# Fitting a nanobody to a cyclophilin-like domain

Aromatic rings and charged groups lie side by side at this site on a cyclophilin-like domain-containing protein from Gammaproteobacteria. Covering a ring with nonpolar atoms is generally favorable, but covering a charge strips away its water, so a binder must do the first while compensating for the second.

Target sequence: MTAQTKINIAIAGQNVHVALDDTPAARAFIAQLPLTLRFEDYGTTEKISYLPNKLTTEGEPPGYTPVTGDFSYYAPWGNIAVFLKDFSYSRGLVRLGHIESGLEVMNQKGEHEGIVTLLK

Starting nanobody: QVQLVESGGGLVQPGGSLRLSCAASGFTISSYAMSWVRQAPGEGFEWVSSINRRGITADGDSAKGRFTTSRDDAKNTLYLQMSNLQPEDTGVYYCATTYRGNDLDDFGSWGQGTQVTVSS

Folding the sequences together gives this model.
Amino acid sequence: MTAQTKINIAIAGQNVHVALDDTPAARAFIAQLPLTLRFEDYGTTEKISYLPNKLTTEGEPPGYTPVTGDFSYYAPWGNIAVFLKDFSYSRGLVRLGHIESGLEVMNQKGEHEGIVTLLK
Amino acid sequence: QVQLVESGGGLVQPGGSLRLSCAASGFTISSYAMSWVRQAPGEGFEWVSSINRRGITADGDSAKGRFTTSRDDAKNTLYLQMSNLQPEDTGVYYCATTYRGNDLDDFGSWGQGTQVTVSS
Repeated sequence: MTAQTKINIAIAGQNVHVALDDTPAARAFIAQLPLTLRFEDYGTTEKISYLPNKLTTEGEPPGYTPVTGDFSYYAPWGNIAVFLKDFSYSRGLVRLGHIESGLEVMNQKGEHEGIVTLLK
Repeated sequence: QVQLVESGGGLVQPGGSLRLSCAASGFTISSYAMSWVRQAPGEGFEWVSSINRRGITADGDSAKGRFTTSRDDAKNTLYLQMSNLQPEDTGVYYCATTYRGNDLDDFGSWGQGTQVTVSS
């Protein structure tokens, strides 16, 4: 069993730990790290951040139904989407992983700058 | 009263161009993603293009390389510049507010539509 890849998002001295799936899209995301990302509110359901380079989604399902804590990528706009609530089926949405701890850090209103790094 | 009004449609020869407008009143589009959708005679709705609050566009297959969606939030207006029009582009074109843009089930307010006819 291969150890699951994990990342940290550091926001104002607080940490968000994400366990990534072993998928082509998640590996493409890892290849861009480290990143400094600005997370902003999108409605009340999501925190989003636009990636500097789009991810490949070839081979991924056409969409999926996200749950609270999912760390996802919306391919049409090229943004990370962190789900603060469950949401309906979304075409173009690709799951990259799930937050293990620190969701409450993301669930603070306003824009937050996060430094995203691989955990060793 | 919330309203979206499309204009700029008409009769055009194959290869021609049109610029559609969608004027919003009763609300400001600056807080919304916006979409263009069309319906050909006897067909269902087809997603054409979407643009998010940051101006990032996503295009359906029919729009790629030929149509450009833009927004002017100061004028509260959405635009669709169409070029190299073909008979298959004939239909009624609608604008709408949306959450993501490429899922018709997530559309909010719709306009009344403007007719585009491409014919020799």

All structures and outcomes here are computational predictions, untested by experiment. Numbering is sequential along each chain, not by an antibody scheme. Each variant is compared with the baseline, the best design so far.

## The CDR2 and CDR3 contacts

In this binder, I56A with D103S sharply reduces predicted binding. In the baseline, I56 of CDR2 rests against target Y50 and W77, while D103 of CDR3 hydrogen-bonds to the backbone of target R91. Shortening both plausibly weakens the two loops' hold, and the variant has no reliable pose.

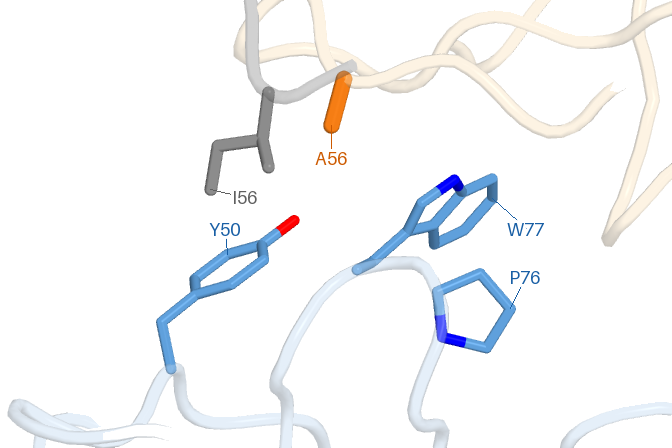
I56A near target Y50, P76 and W77, with the old side chain gray, the new one orange and target residues blue. Here and below, any dashes link polar atoms that lie close in one sampled model; the text goes by what most predictions agree on, which may be fewer bonds.

For A33V, R54L, Y99F and D106S, the takeaway is that modelled binding deteriorates badly. The binding geometry is uncertain, but leucine cannot keep R54's salt bridge to target E40, and phenylalanine lacks the hydroxyl with which Y99 probably bonds to target E46. A33 lies against target W77, whereas D106 only grazes the surface.

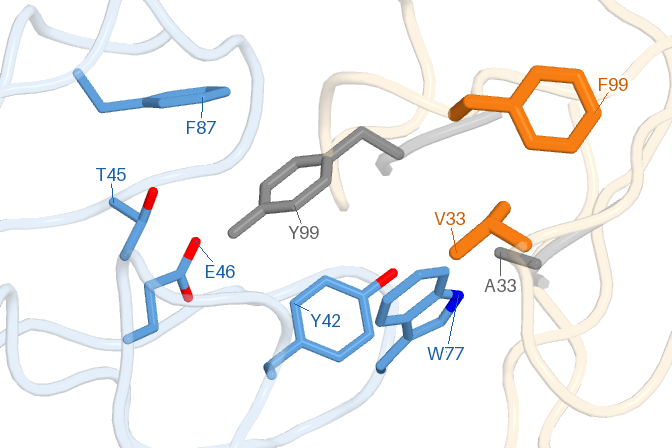
Y99F and A33V, laid onto the baseline pose, near target Y42, E46, W77 and F87.

Placed in the baseline, N52V, R54E, N102A and D106Y shift predicted binding far downward. No convincing complex emerges. R54E would set a negative charge beside target E40, and N52V and N102A remove side chains that hydrogen-bond to target Y50 and Y74, respectively.

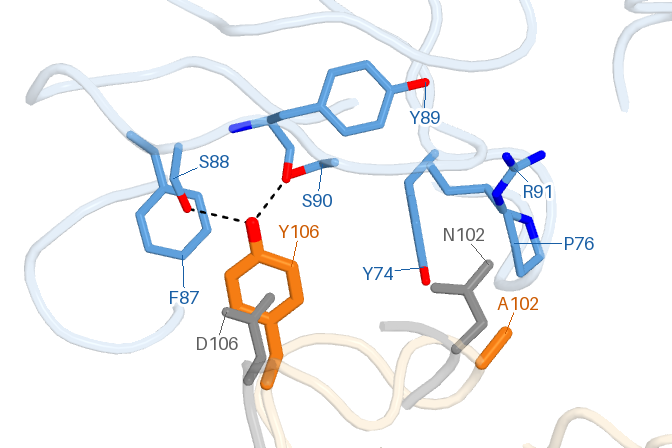
D106Y and N102A near target Y74, F87 and R91.

For R53K with R100Q, the predicted outcome is a large loss of affinity, with no settled pose. Binder R53 pairs with target E40, bonds to the D41 backbone and leans on Y42, while binder R100 pairs with target E46. Lysine offers fewer hydrogen-bond donors than arginine, and glutamine has no charge, so either could contribute.

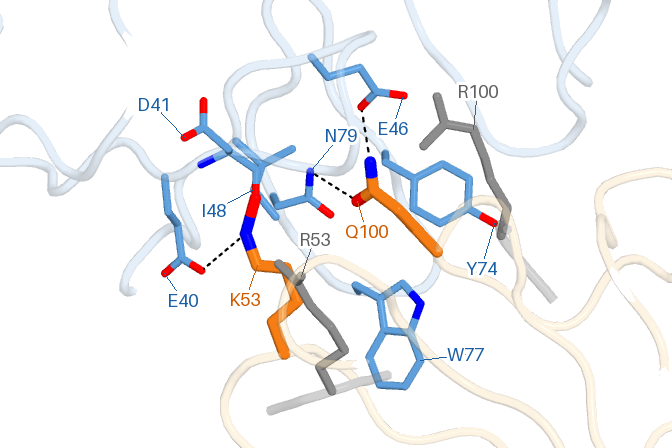
R100Q and R53K near target E40, D41, E46 and Y74.

## CDR1 and the edge at target Y42 and G43

The variant with I29D, A33V, R54K and T98S shows improved predicted binding, and all four mutations enter the baseline. K54 keeps the salt bridge to target E40 and the packing on Y50, and V33 still meets target W77. D29 brushes target G43 and T44, while S98, like T98, makes no steady contact.

The unmutated binder Y32 now lies against target Y42 and G43 and hydrogen-bonds to the G43 backbone. This may outweigh the loss of hydrogen bonds from binder N52 and N102 and of A58's contact with target P76, though no single mutation can take the credit.

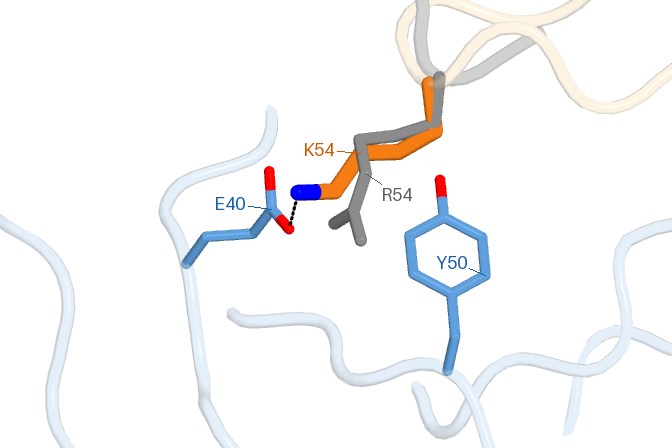
R54K beside target E40 and Y50.

In this binder, Y32G with S50D reduces predicted binding. Glycine gives up Y32's contacts with target Y42 and G43, and binder R53 also leaves Y42. D50 hydrogen-bonds to target W77 where serine only packed, and the N52 and N102 bonds return, but these gains apparently cannot make up the difference.

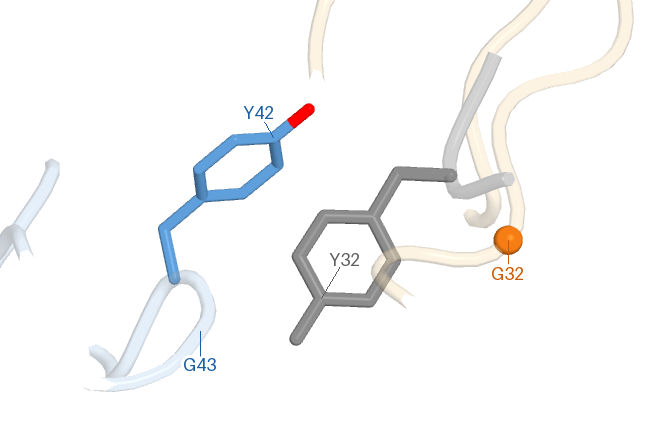
Y32G beside target Y42 and G43.

With Y32W, V33E, I51F and G101R, the takeaway is a steep decline in modelled binding. V33E would press a carboxylate against target W77, and the others add bulk, with I51 and G101 previously just skimming the target. Without a trustworthy pose, desolvation and crowding are only possible explanations.

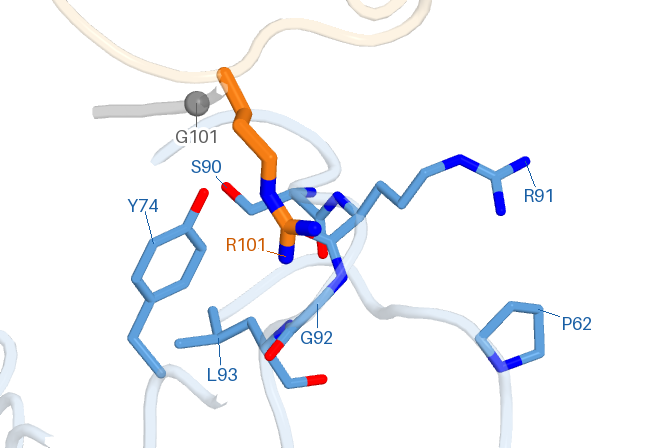
G101R, laid onto the baseline pose, near target Y74, S90 and R91.

## Around target E40, E46 and the neighboring rings

Introduced into the baseline, R53F and R100Y shift predicted binding very unfavorably and leave the pose unresolved. These binder arginines form salt bridges with target E40 and E46 while also packing on nearby rings. Aromatic replacements could supply packing, but not the complementary charge.

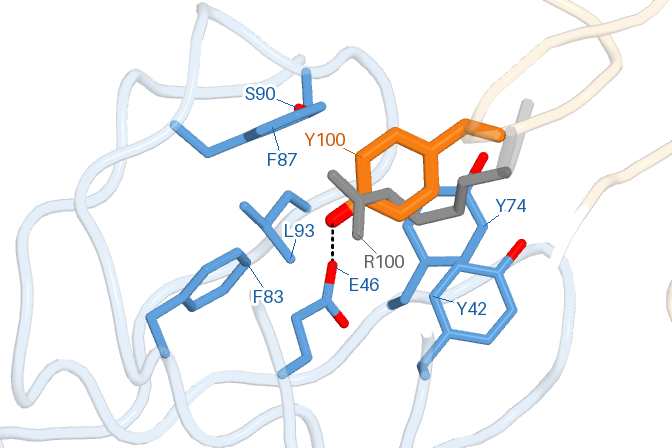
R100Y near target Y42, E46, Y74 and F87.

For Y32R, T57K, R100H and G101L, a large loss of affinity is predicted. The complex cannot be placed with confidence. Histidine is shorter than R100 and mostly neutral, making it an unlikely partner for target E46, and Y32R removes the ring covering target G43. T57 and G101 had only glancing contacts.

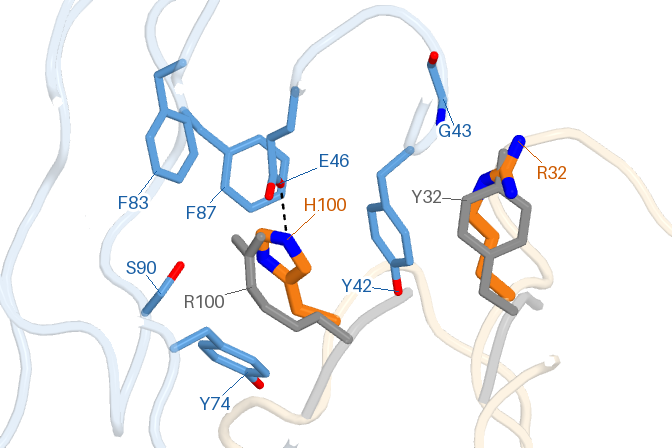
R100H and Y32R near target Y42, G43, E46 and Y74.

The Y32E and S50D variant shows greatly reduced predicted binding. E32 finds no steady partner, D50 hardly reaches target W77, and binder R53 loses its hold on target E40, D41 and Y42. This outcome is worse than with Y32G and the same S50D, suggesting that a negative charge at 32 costs more than an absent side chain.

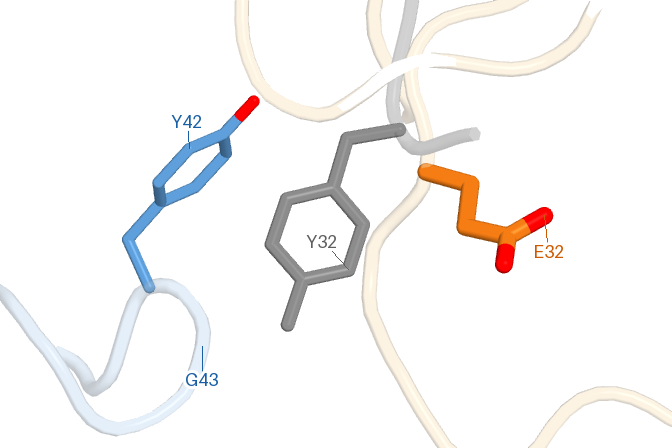
Y32E beside target Y42 and G43.

In this binder, Y32K, S50R, Y99L and D103E strongly reduce predicted binding, leaving no dependable pose. Binder Y99 nestles among target Y42, E46 and F87, where leucine could not reproduce its side-chain hydrogen bonding. The variant also removes the Y32 ring, puts a long cation beside target W77 and lengthens the acid paired with target R91.

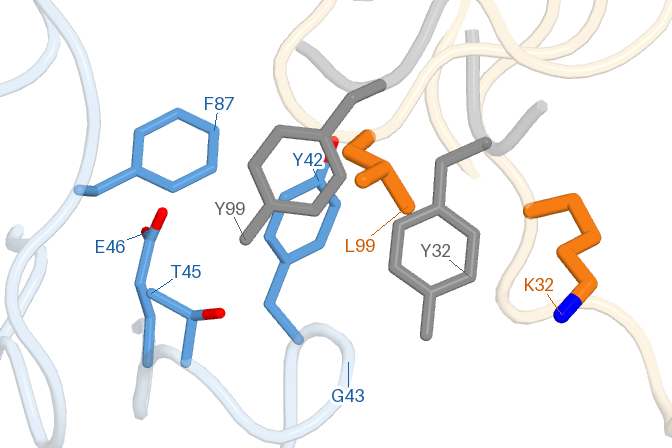
Y99L and Y32K near target Y42, G43, E46 and F87.

The takeaway for I56Y with R100M is that modelled binding deteriorates. Y56 packs on target Y50 and W77 as isoleucine did. M100 fits among target Y42, Y74 and F87 and makes backbone hydrogen bonds, but the salt bridge to E46 and the bond to S90 disappear. A flexible nonpolar chain seems to replace arginine's shape without replacing its polar work.

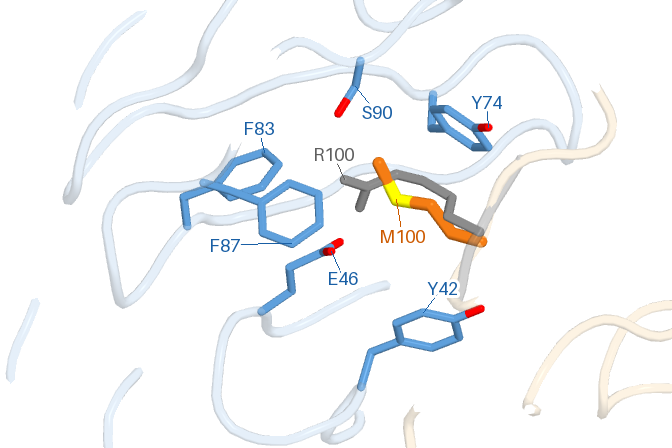
R100M near target Y42, E46, Y74, F87 and S90.

Added to the baseline, S50Y and R100I move predicted binding steeply down, and no clear docking arrangement results. Isoleucine cannot pair with target E46 either, and its short, branched shape may fit less well than methionine's. Tyrosine at binder position 50 could also crowd target W77.

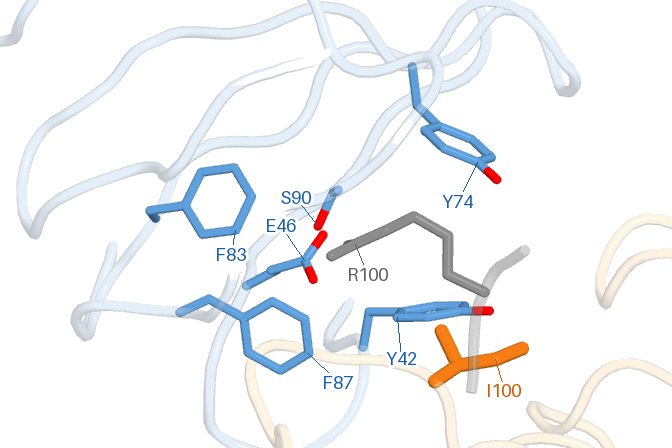
R100I, laid onto the baseline pose, near target E46, Y74 and F87.

## The flank along target Y42

For Y32L, S50Y, I51R and Y99L, the prediction is a major loss of affinity. The leucines remove both binder tyrosines that pack on target Y42, while positions 50 and 51 grow beside target W77. The pose is too uncertain to say which matters most.

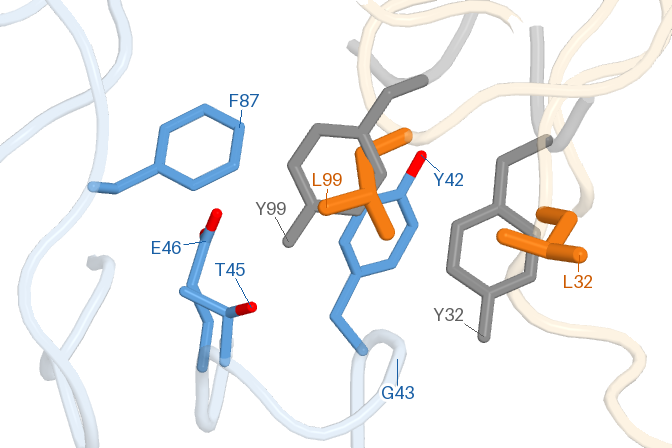
Y99L and Y32L near target Y42, G43, E46 and F87.

The R53W and G101Y variant shows much weaker predicted binding and no credible pose. Tryptophan cannot continue R53's salt bridge with target E40. Tyrosine at 101, near target Y74, may restrict a CDR3 backbone that glycine leaves flexible.

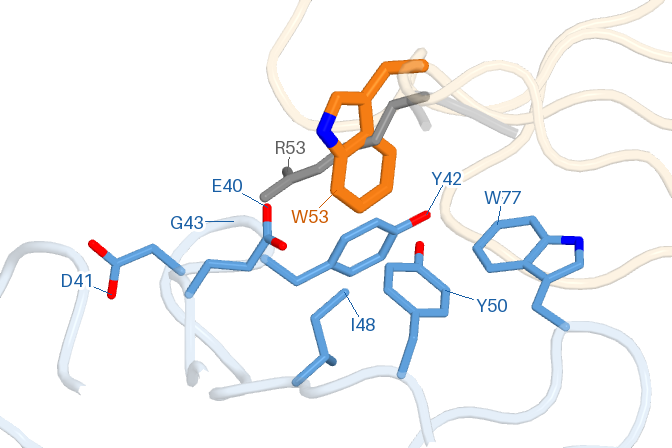
R53W near target E40, D41, Y42 and Y50.

In this binder, Y32E with K54R markedly reduces predicted binding. R54 makes the same contacts as lysine with target E40 and Y50, and E32 still packs on target Y42 and bonds to the G43 backbone. Yet binder R53 again loses target E40, D41 and Y42. Both Y32E variants share this loss, hinting that the glutamate disturbs R53.

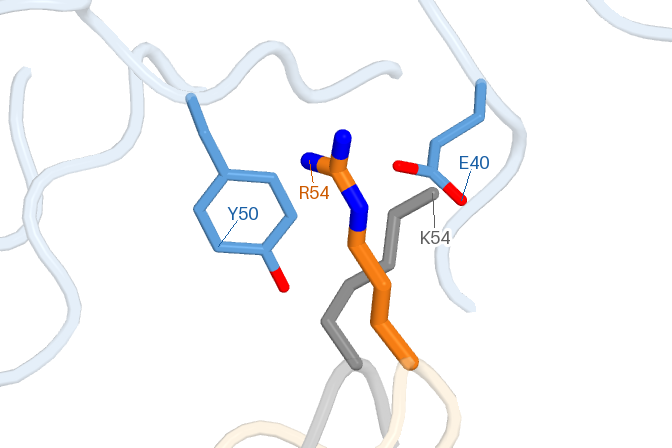
K54R beside target E40 and Y50.

## Around target W77 and R91

For N102L with D103E, the takeaway is that modelled binding improves, and both join the baseline. N102 only skirted target Y74 and P76, whereas leucine settles against P76 and W77. E103 trades a salt bridge with target R91 for packing, and binder R100 gains contact with target Y42. Added nonpolar coverage is a plausible cause, although the mutations are not tested separately.

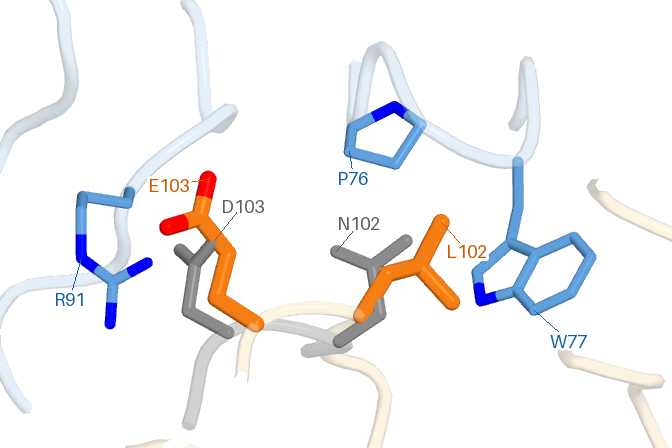
N102L and D103E near target P76, W77 and R91.

Placed in this baseline, Y32H, N52Y, A58W and D106Y shift predicted binding sharply for the worse. Y52 and W58 both reach target W77, but binder S50 leaves it, and K54 loses target E40 and Y50. H32 keeps target Y42 but not G43, and Y106 swaps a salt bridge with target R91 for packing and a backbone hydrogen bond. The larger rings may displace useful contacts.

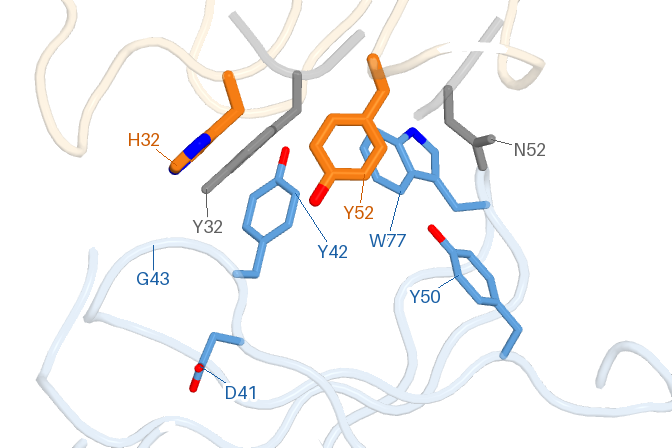
N52Y and Y32H near target Y42, G43 and W77.

For V33K with D105N, the predicted outcome is a large loss of affinity, without a well-defined complex. Lysine puts a long, charged chain where valine fits against target W77, and asparagine removes the charge pairing binder D105 with target R91.

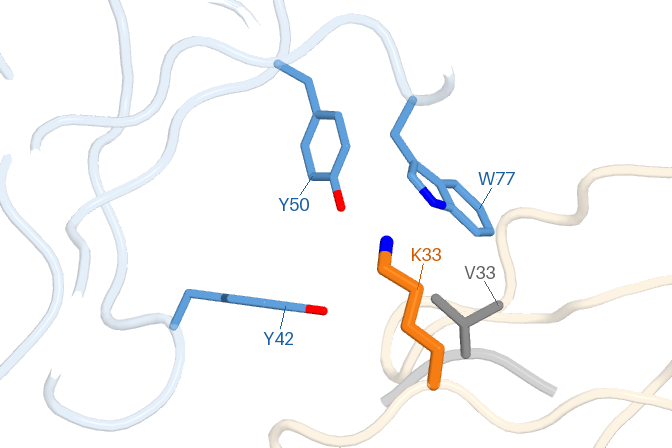
V33K near target Y42, Y50 and W77.

## What the target asks of a binder

The best design carries I29D, A33V, R54K, T98S, N102L and D103E. Its predicted binding is far better than the start's, with moderate confidence in the interface.

Final nanobody: QVQLVESGGGLVQPGGSLRLSCAASGFTDSSYVMSWVRQAPGEGFEWVSSINRKGITADGDSAKGRFTTSRDDAKNTLYLQMSNLQPEDTGVYYCATSYRGLELDDFGSWGQGTQVTVSS

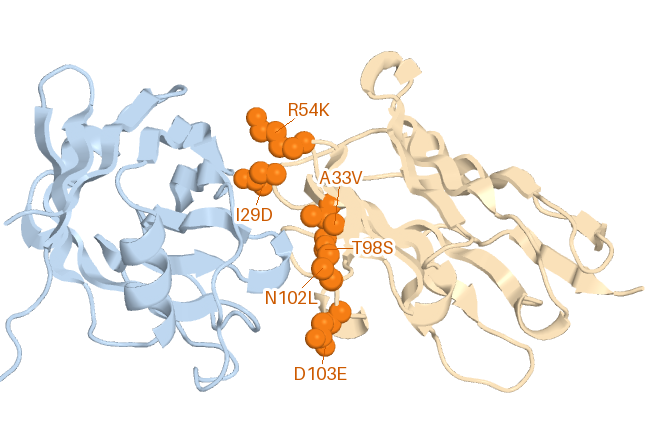
The final complex, with the target pale blue, the binder pale orange and side chains that differ from the start as orange spheres.

Because every variant combines mutations, preferences at single positions remain inferences. The predictions favor tyrosines at binder positions 32 and 99, both packed on target Y42 and hydrogen-bonded to the G43 backbone and E46, respectively. They favor positive charges facing the target's acids, with R100 at E46 and K54 at E40. Binder R53 is worth keeping because every variant replacing it fares much worse, although it is not among the final model's steady contacts.

Around target W77, the predictions favor small or aliphatic uncharged side chains: binder V33, S50, N52, I56, A58 and L102. Near target R91 they favor acids, with binder D105 and D106 forming salt bridges and E103 packing alongside. They disfavor charges at binder positions 32, 33 and 50, bulky additions at 50, 51 and 101, and giving up the salt bridges to target E40 and E46 for nonpolar packing.